Side-chain replacements in a minibinder against an Ignavibacteriales nucleotidyltransferase

The binder covers a surface of an Ignavibacteriales nucleotidyltransferase formed by a helix with both hydrophobic and acidic side chains, a neighbouring strand, and a short helix beyond it. All structures and outcomes described here are computed predictions, and none has been measured.

The target sequence is: MSTDTIKEKIEKNKPEIAEKFFVKEIGLFGSYVRNEQTPKSDLDVLVDFYKPIGWDVVDLQDYLQKLLGVKVDLVLKKGLIRNKKLWKLVKQEVLYV

The starting binder, of 63 residues, is: GLYRFRKPENVEEEKEQIRILKKLKEIDPKLFRELKAIYNKEGEVAVIYDEDKGKFYPYPPLQ

The two are predicted to dock like this:
Amino acid sequence: MSTDTIKEKIEKNKPEIAEKFFVKEIGLFGSYVRNEQTPKSDLDVLVDFYKPIGWDVVDLQDYLQKLLGVKVDLVLKKGLIRNKKLWKLVKQEVLYV
Amino acid sequence: GLYRFRKPENVEEEKEQIRILKKLKEIDPKLFRELKAIYNKEGEVAVIYDEDKGKFYPYPPLQ
């Protein structure tokens, strides 16, 4: 599945994602953005929330995996920005939807 | 093993917590809901996973 198709599926469902899971921002990074993915690659997804959702993050991950048909590696922005080196790398390539 | 859920200190800890939470929800959805409620109220909770039996147990035991 192409990165463009993934973006389209997320964009089409963005109102539900935002409403159900309080998602403020959603973006892609990693191998799918660099077009280096294989059939075994996880899709790296960066999210930020209007408010913390706690363990409902499991349901968000499951929702995205069902929607996109690929294994999703969900990364929460508030956790990521505390790692300045990793955040710098991700920030440079992230594609917000 | 013993798994403690509290605010993660880094991305790797957060990913591991999500992985274990998904496993907990799959194996014992009732316990997942009970521990979720405790976590939301108190900010932390713990569970033991018995690899031999493939089961989760609350830590400390729930009342």

In the starting model, binder residues Phe5, Leu21, Phe32, Leu35, Lys36, Tyr39 and Val45 surround the target's Trp55, while the binder's first helix runs across the target's helix and strand. Each round makes replacements in the incumbent, the best design so far, and is judged against it.

The first round combines L21F and F32R, and the variant is predicted to bind far worse than the incumbent. Binder Leu21 lies against target Trp55 and Val58, and binder Phe32 also meets Trp55. The variant cannot be placed reliably, perhaps because a bulkier ring and a new charge disturb this hydrophobic pocket.

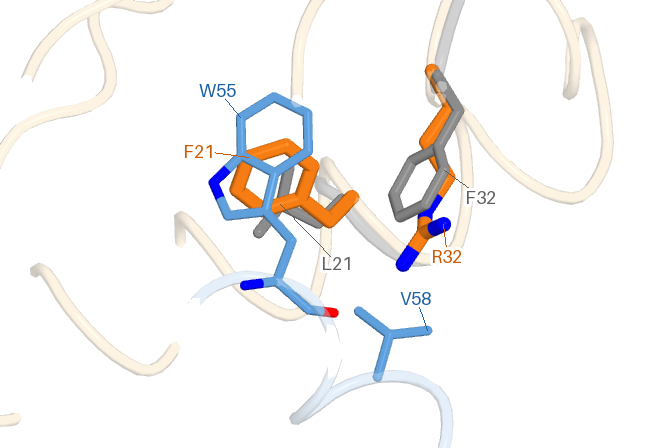
L21F and F32R near target Trp55 and Val58, with the variant laid onto the earlier pose; old side chains are gray, new ones orange and target residues blue. These views use one predicted model apiece and draw its polar contacts as dashes; only those that persist from model to model count as bonds in the text.

Under I18L, K25E and L35A, the interface is expected to become much weaker. No dependable pose remains. In the incumbent, Ile18 touches target Val57, Lys25 pairs with target Asp59, and Leu35 rests on target Trp55. Glutamate would repel the aspartate and alanine would leave a gap, though neither effect is isolated.

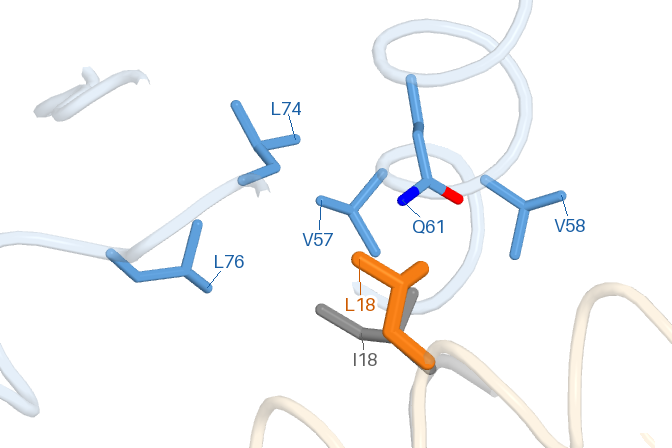
I18L with target Val57, Val58, Gln61, Leu74 and Leu76.

The next round tries Y59F, and modelled binding holds steady. Neither tyrosine nor phenylalanine at this binder loop position keeps in contact with the target, so the hydroxyl appears dispensable. The incumbent stays.

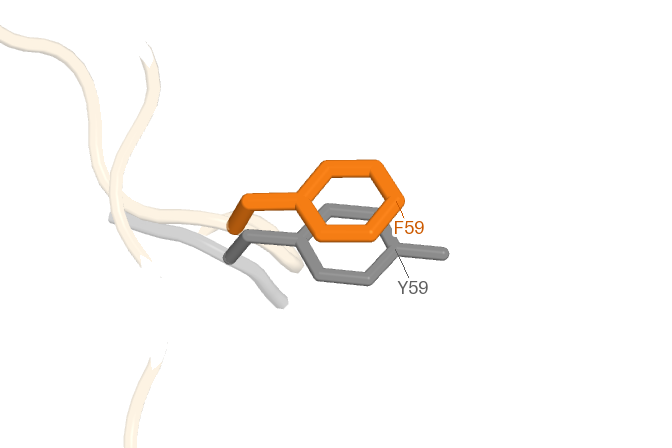
Y59F, with no target residue near enough to be drawn.

Introducing E14I, Y39F and V45I is predicted to lower binding sharply. Binder Glu14 lies on target Leu76, while Tyr39 and Val45 flank target Trp55. The new side chains are all hydrophobic, yet no convincing complex forms, and the old contacts do not reveal why.

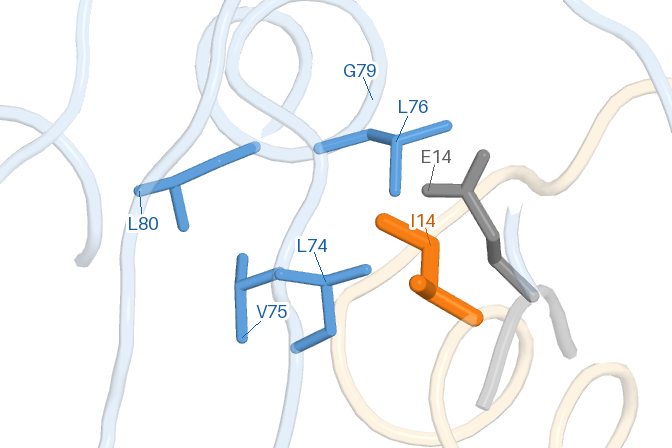
E14I with target Leu74, Val75, Leu76, Gly79 and Leu80.

With E14D and K25R, the design should come out ahead of the incumbent. Asp14 keeps the contact with target Leu76. Where Lys25 pairs only with target Asp59, Arg25 also bridges to Asp62, plausibly because its broad guanidinium group can span neighbouring carboxylates. Binder Pro8 trades a backbone hydrogen bond to target Arg82 for contact with Leu76, Lys22 gains a hydrogen bond to target Gln61, and Leu24 reaches target Trp55. Both replacements are carried forward and share the credit.

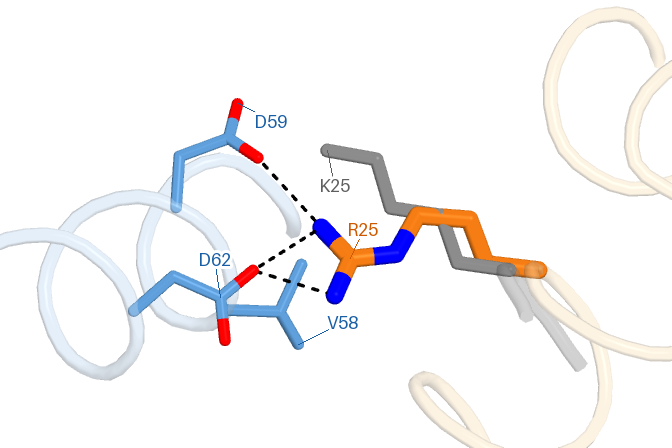
K25R with target Val58, Asp59 and Asp62.

The variant with P8G, E9D and K22L is a far worse binder by prediction. Binder Pro8 and Glu9 touch target Leu76 and Arg82 respectively, and Lys22 engages target Val58, Gln61 and Asp62. Glycine may loosen the loop, and leucine cannot make lysine's polar bonds, but the model offers no trustworthy pose to check either idea.

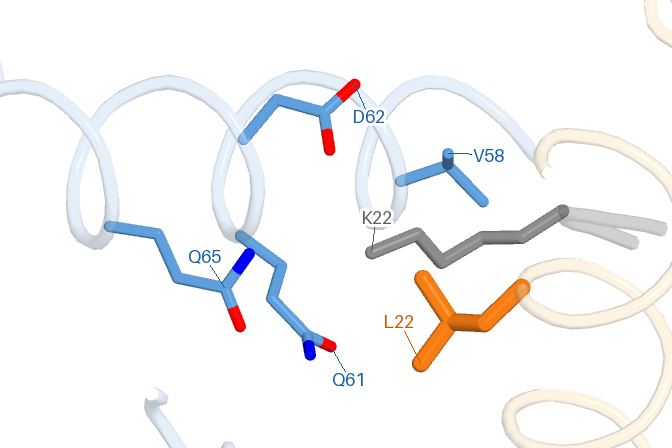
K22L with target Val58, Gln61, Asp62 and Gln65.

Under D14K and K15A, the computed interface weakens greatly. The binding mode becomes uncertain. Alanine cannot keep the salt bridge from binder Lys15 to target Asp73, and a lysine at position 14, by target Leu76, evidently does not compensate.

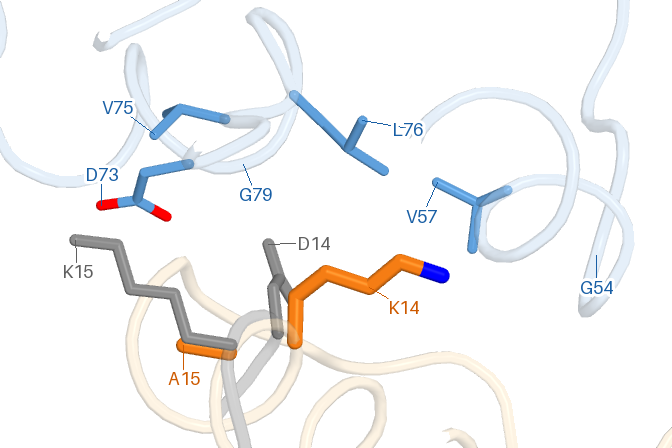
D14K and K15A with target Val57, Asp73, Val75 and Leu76.

When D14E, K15R and I18T are tried, modelled binding drops steeply. Glu14 is the starting residue and arginine keeps the charge facing target Asp73, but the complex no longer settles. Threonine, smaller and more polar than isoleucine, may cover target Val57 poorly, or arginine may have the wrong shape.

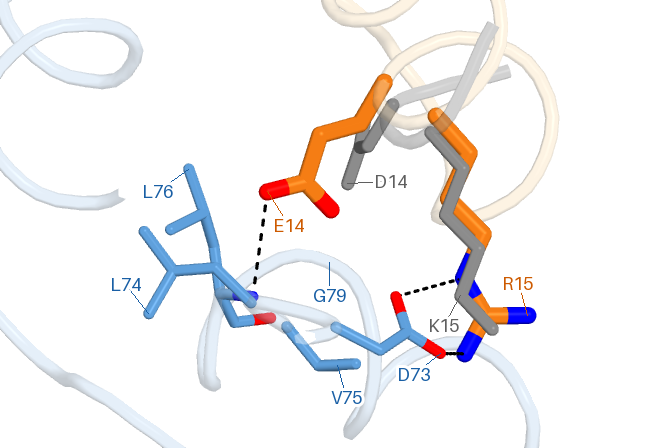
D14E and K15R with target Asp73, Leu74, Val75 and Leu76.

Introducing F5Y, K15R and L35N is expected to reduce binding severely. No reliable arrangement emerges. Besides altering the partner of target Asp73, the round puts polar groups at positions 5 and 35, both against target Trp55, where burying them could be costly.

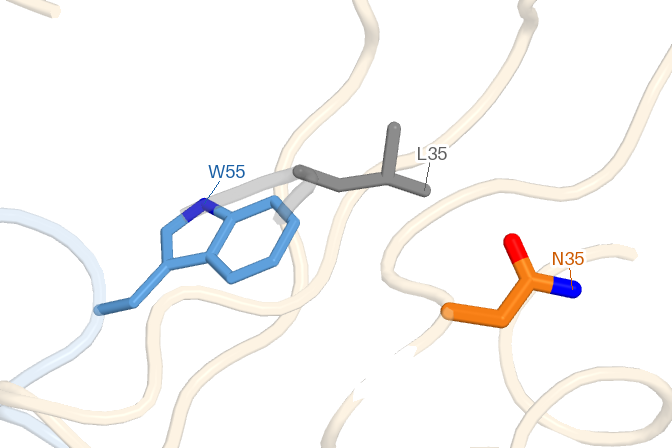
L35N beside target Trp55, with the variant laid onto the earlier pose.

A design carrying F5N, E9Y and V11M should fall far behind the incumbent. Asn5 gives up target Trp55 and only grazes Arg82. Tyr9 exchanges target Arg82 for Gly79, Leu80 and Asn83, hydrogen-bonding through the backbone to the last. Met11 keeps target Val75 but swaps Leu80 for Phe29 and Leu86. Binder Lys15 gains a salt bridge to target Asp44, and Pro8 leaves target Leu76. These new contacts apparently fail to repay those surrendered.

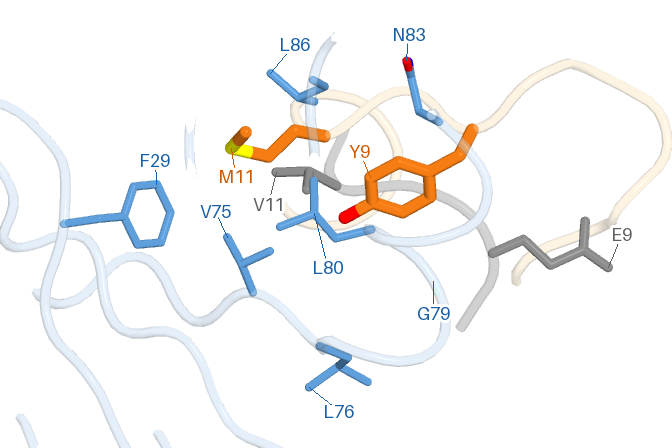
E9Y and V11M with target Phe29, Val75, Leu80, Asn83 and Leu86, the old binder laid onto the new pose.

The K15N and L21W variant is predicted to be a much poorer binder than the incumbent. Its position on the target is unresolved. Asparagine has no charge to offer target Asp73, and tryptophan may be too large for the place Leu21 fills against target Trp55 and Val58.

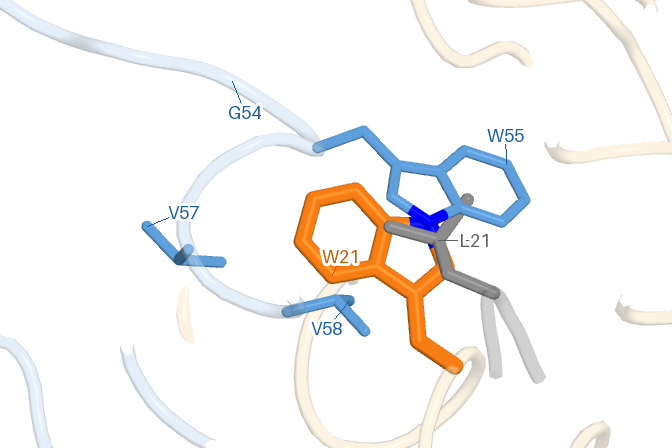
L21W with target Gly54, Trp55, Val57 and Val58.

Under F5L alone, the interface is expected to become stronger. Leucine meets target Trp55 as phenylalanine does, while binder Pro8 and Tyr39 lose their contacts with target Leu76 and Gly54 respectively. The contacts do not explain the gain, although a smaller hydrophobic side chain may fit more comfortably. Leu5 joins the incumbent.

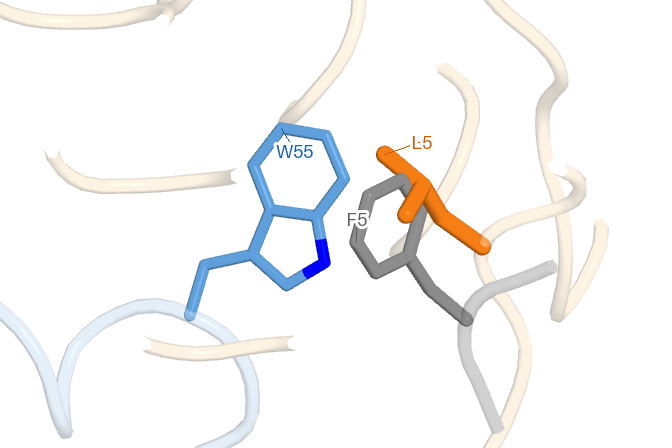
F5L beside target Trp55.

The following round tries K15G, K22R and L35I, and computed binding falls a long way. The model finds no secure placement. Glycine removes the bridge to target Asp73 and tends to destabilize helices. Arginine at position 22, facing target Gln61 and Asp62, and isoleucine at 35, beside target Trp55, are milder changes whose share is unknown.

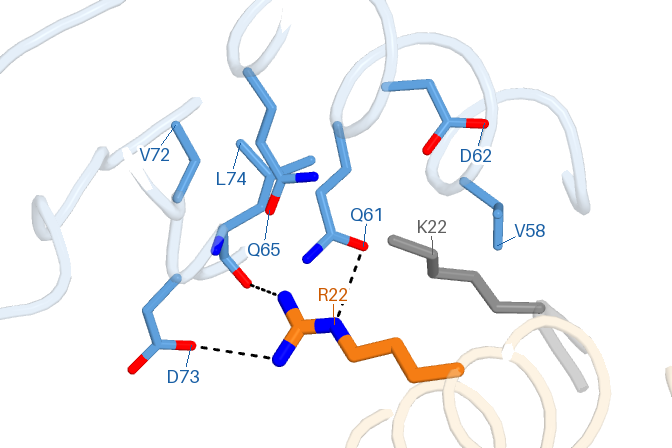
K22R with target Val58, Gln61, Asp62 and Gln65.

Introducing D14F, I18L and F32Y is predicted to raise binding. Where Asp14 touches only target Leu76, Phe14 also covers Val57 and Leu74. Leu18 extends its reach from target Val57 to Val58 and Gln61, and Tyr32 stays against target Trp55, while binder Lys22 loses contact with Val58. Fuller burial of the hydrophobic patch is a likely reason, though no single replacement can claim it. All three are retained, including I18L, which fared badly alongside K25E and L35A.

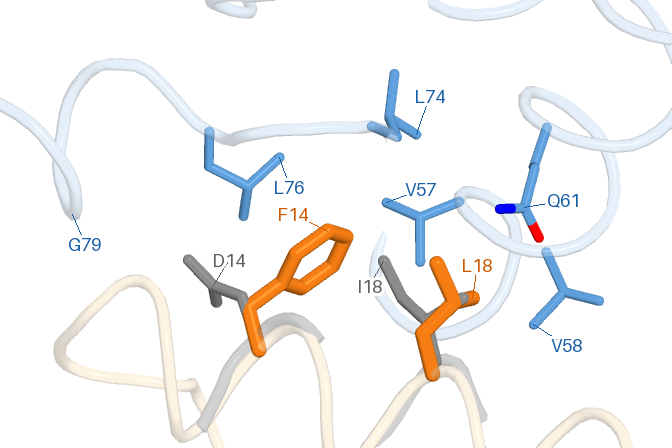
D14F and I18L with target Val57, Val58, Gln61, Leu74 and Leu76.

With L5W, the design should finish far behind the incumbent. Trp5 still contacts target Trp55 and binder Val11 gains target Val75, but binder Lys7 now approaches the like-charged target Arg82. Since leucine also outperforms phenylalanine here, the position probably has limited room.

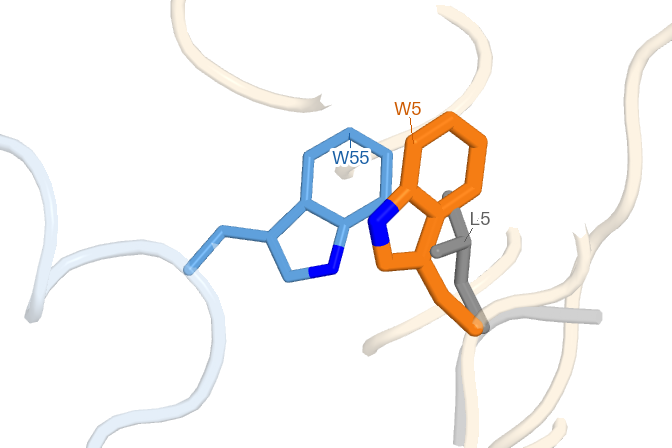
L5W beside target Trp55.

The L18K and L21M variant is modelled as a far weaker binder than the incumbent. No pose is well supported. Lysine brings a charge to where Leu18 covers target Val57 and Val58, and flexible methionine may fit target Trp55 less snugly than Leu21.

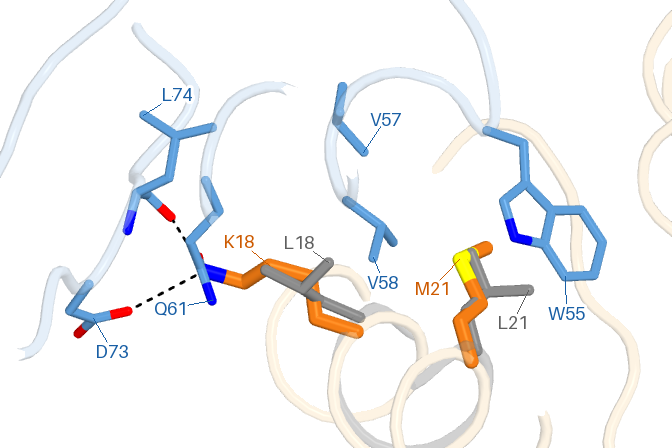
L18K and L21M with target Trp55, Val57, Val58 and Gln61.

Under K22R, R25K and Y32F, the predicted interface is neither stronger nor weaker. Arg22 keeps the hydrogen bond to target Gln61, rests against it and Val58, and bridges to Asp62. Lys25 releases Asp62 but holds target Asp59, and Phe32 meets target Trp55 as tyrosine does. The bridge to Asp62 thus passes between binder positions, which may explain the tie. The incumbent stays.

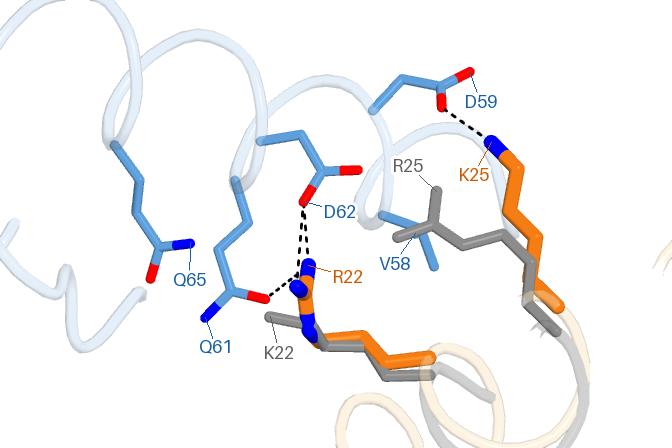
K22R and R25K with target Val58, Asp59, Gln61 and Asp62.

The best design overall differs from the start by F5L, E14F, I18L, K25R and F32Y. It is predicted to bind far better, with a confidently modelled interface.

Its sequence is: GLYRLRKPENVEEFKEQLRILKKLREIDPKLYRELKAIYNKEGEVAVIYDEDKGKFYPYPPLQ

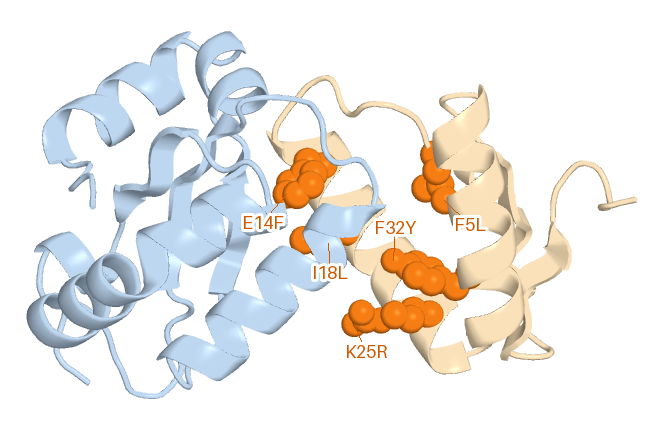
The whole final complex, with the target pale blue, the binder pale orange and side chains that differ from the start as orange spheres.

The predictions favor a close, largely hydrophobic pocket around target Trp55, built from leucines at binder positions 5, 21, 24 and 35, tyrosine or phenylalanine at 32, Tyr39 and Val45. Next to it, they favor Phe14 and Leu18 over the patch formed by target Val57, Val58, Leu74 and Leu76. Around these, they favor positive side chains: Lys15 for target Asp73, Lys36 for Asp56, and lysine or arginine at 22 and 25 for Gln61, Asp59 and Asp62, with an arginine reaching Asp62.

The clearest thing to avoid is tryptophan at binder position 5. The predictions also disfavor larger rings at 21, small or polar residues at 35, polar or charged ones at 18, an acid at 25, and every tested replacement of Lys15, although these warnings come only from rounds that change several residues together.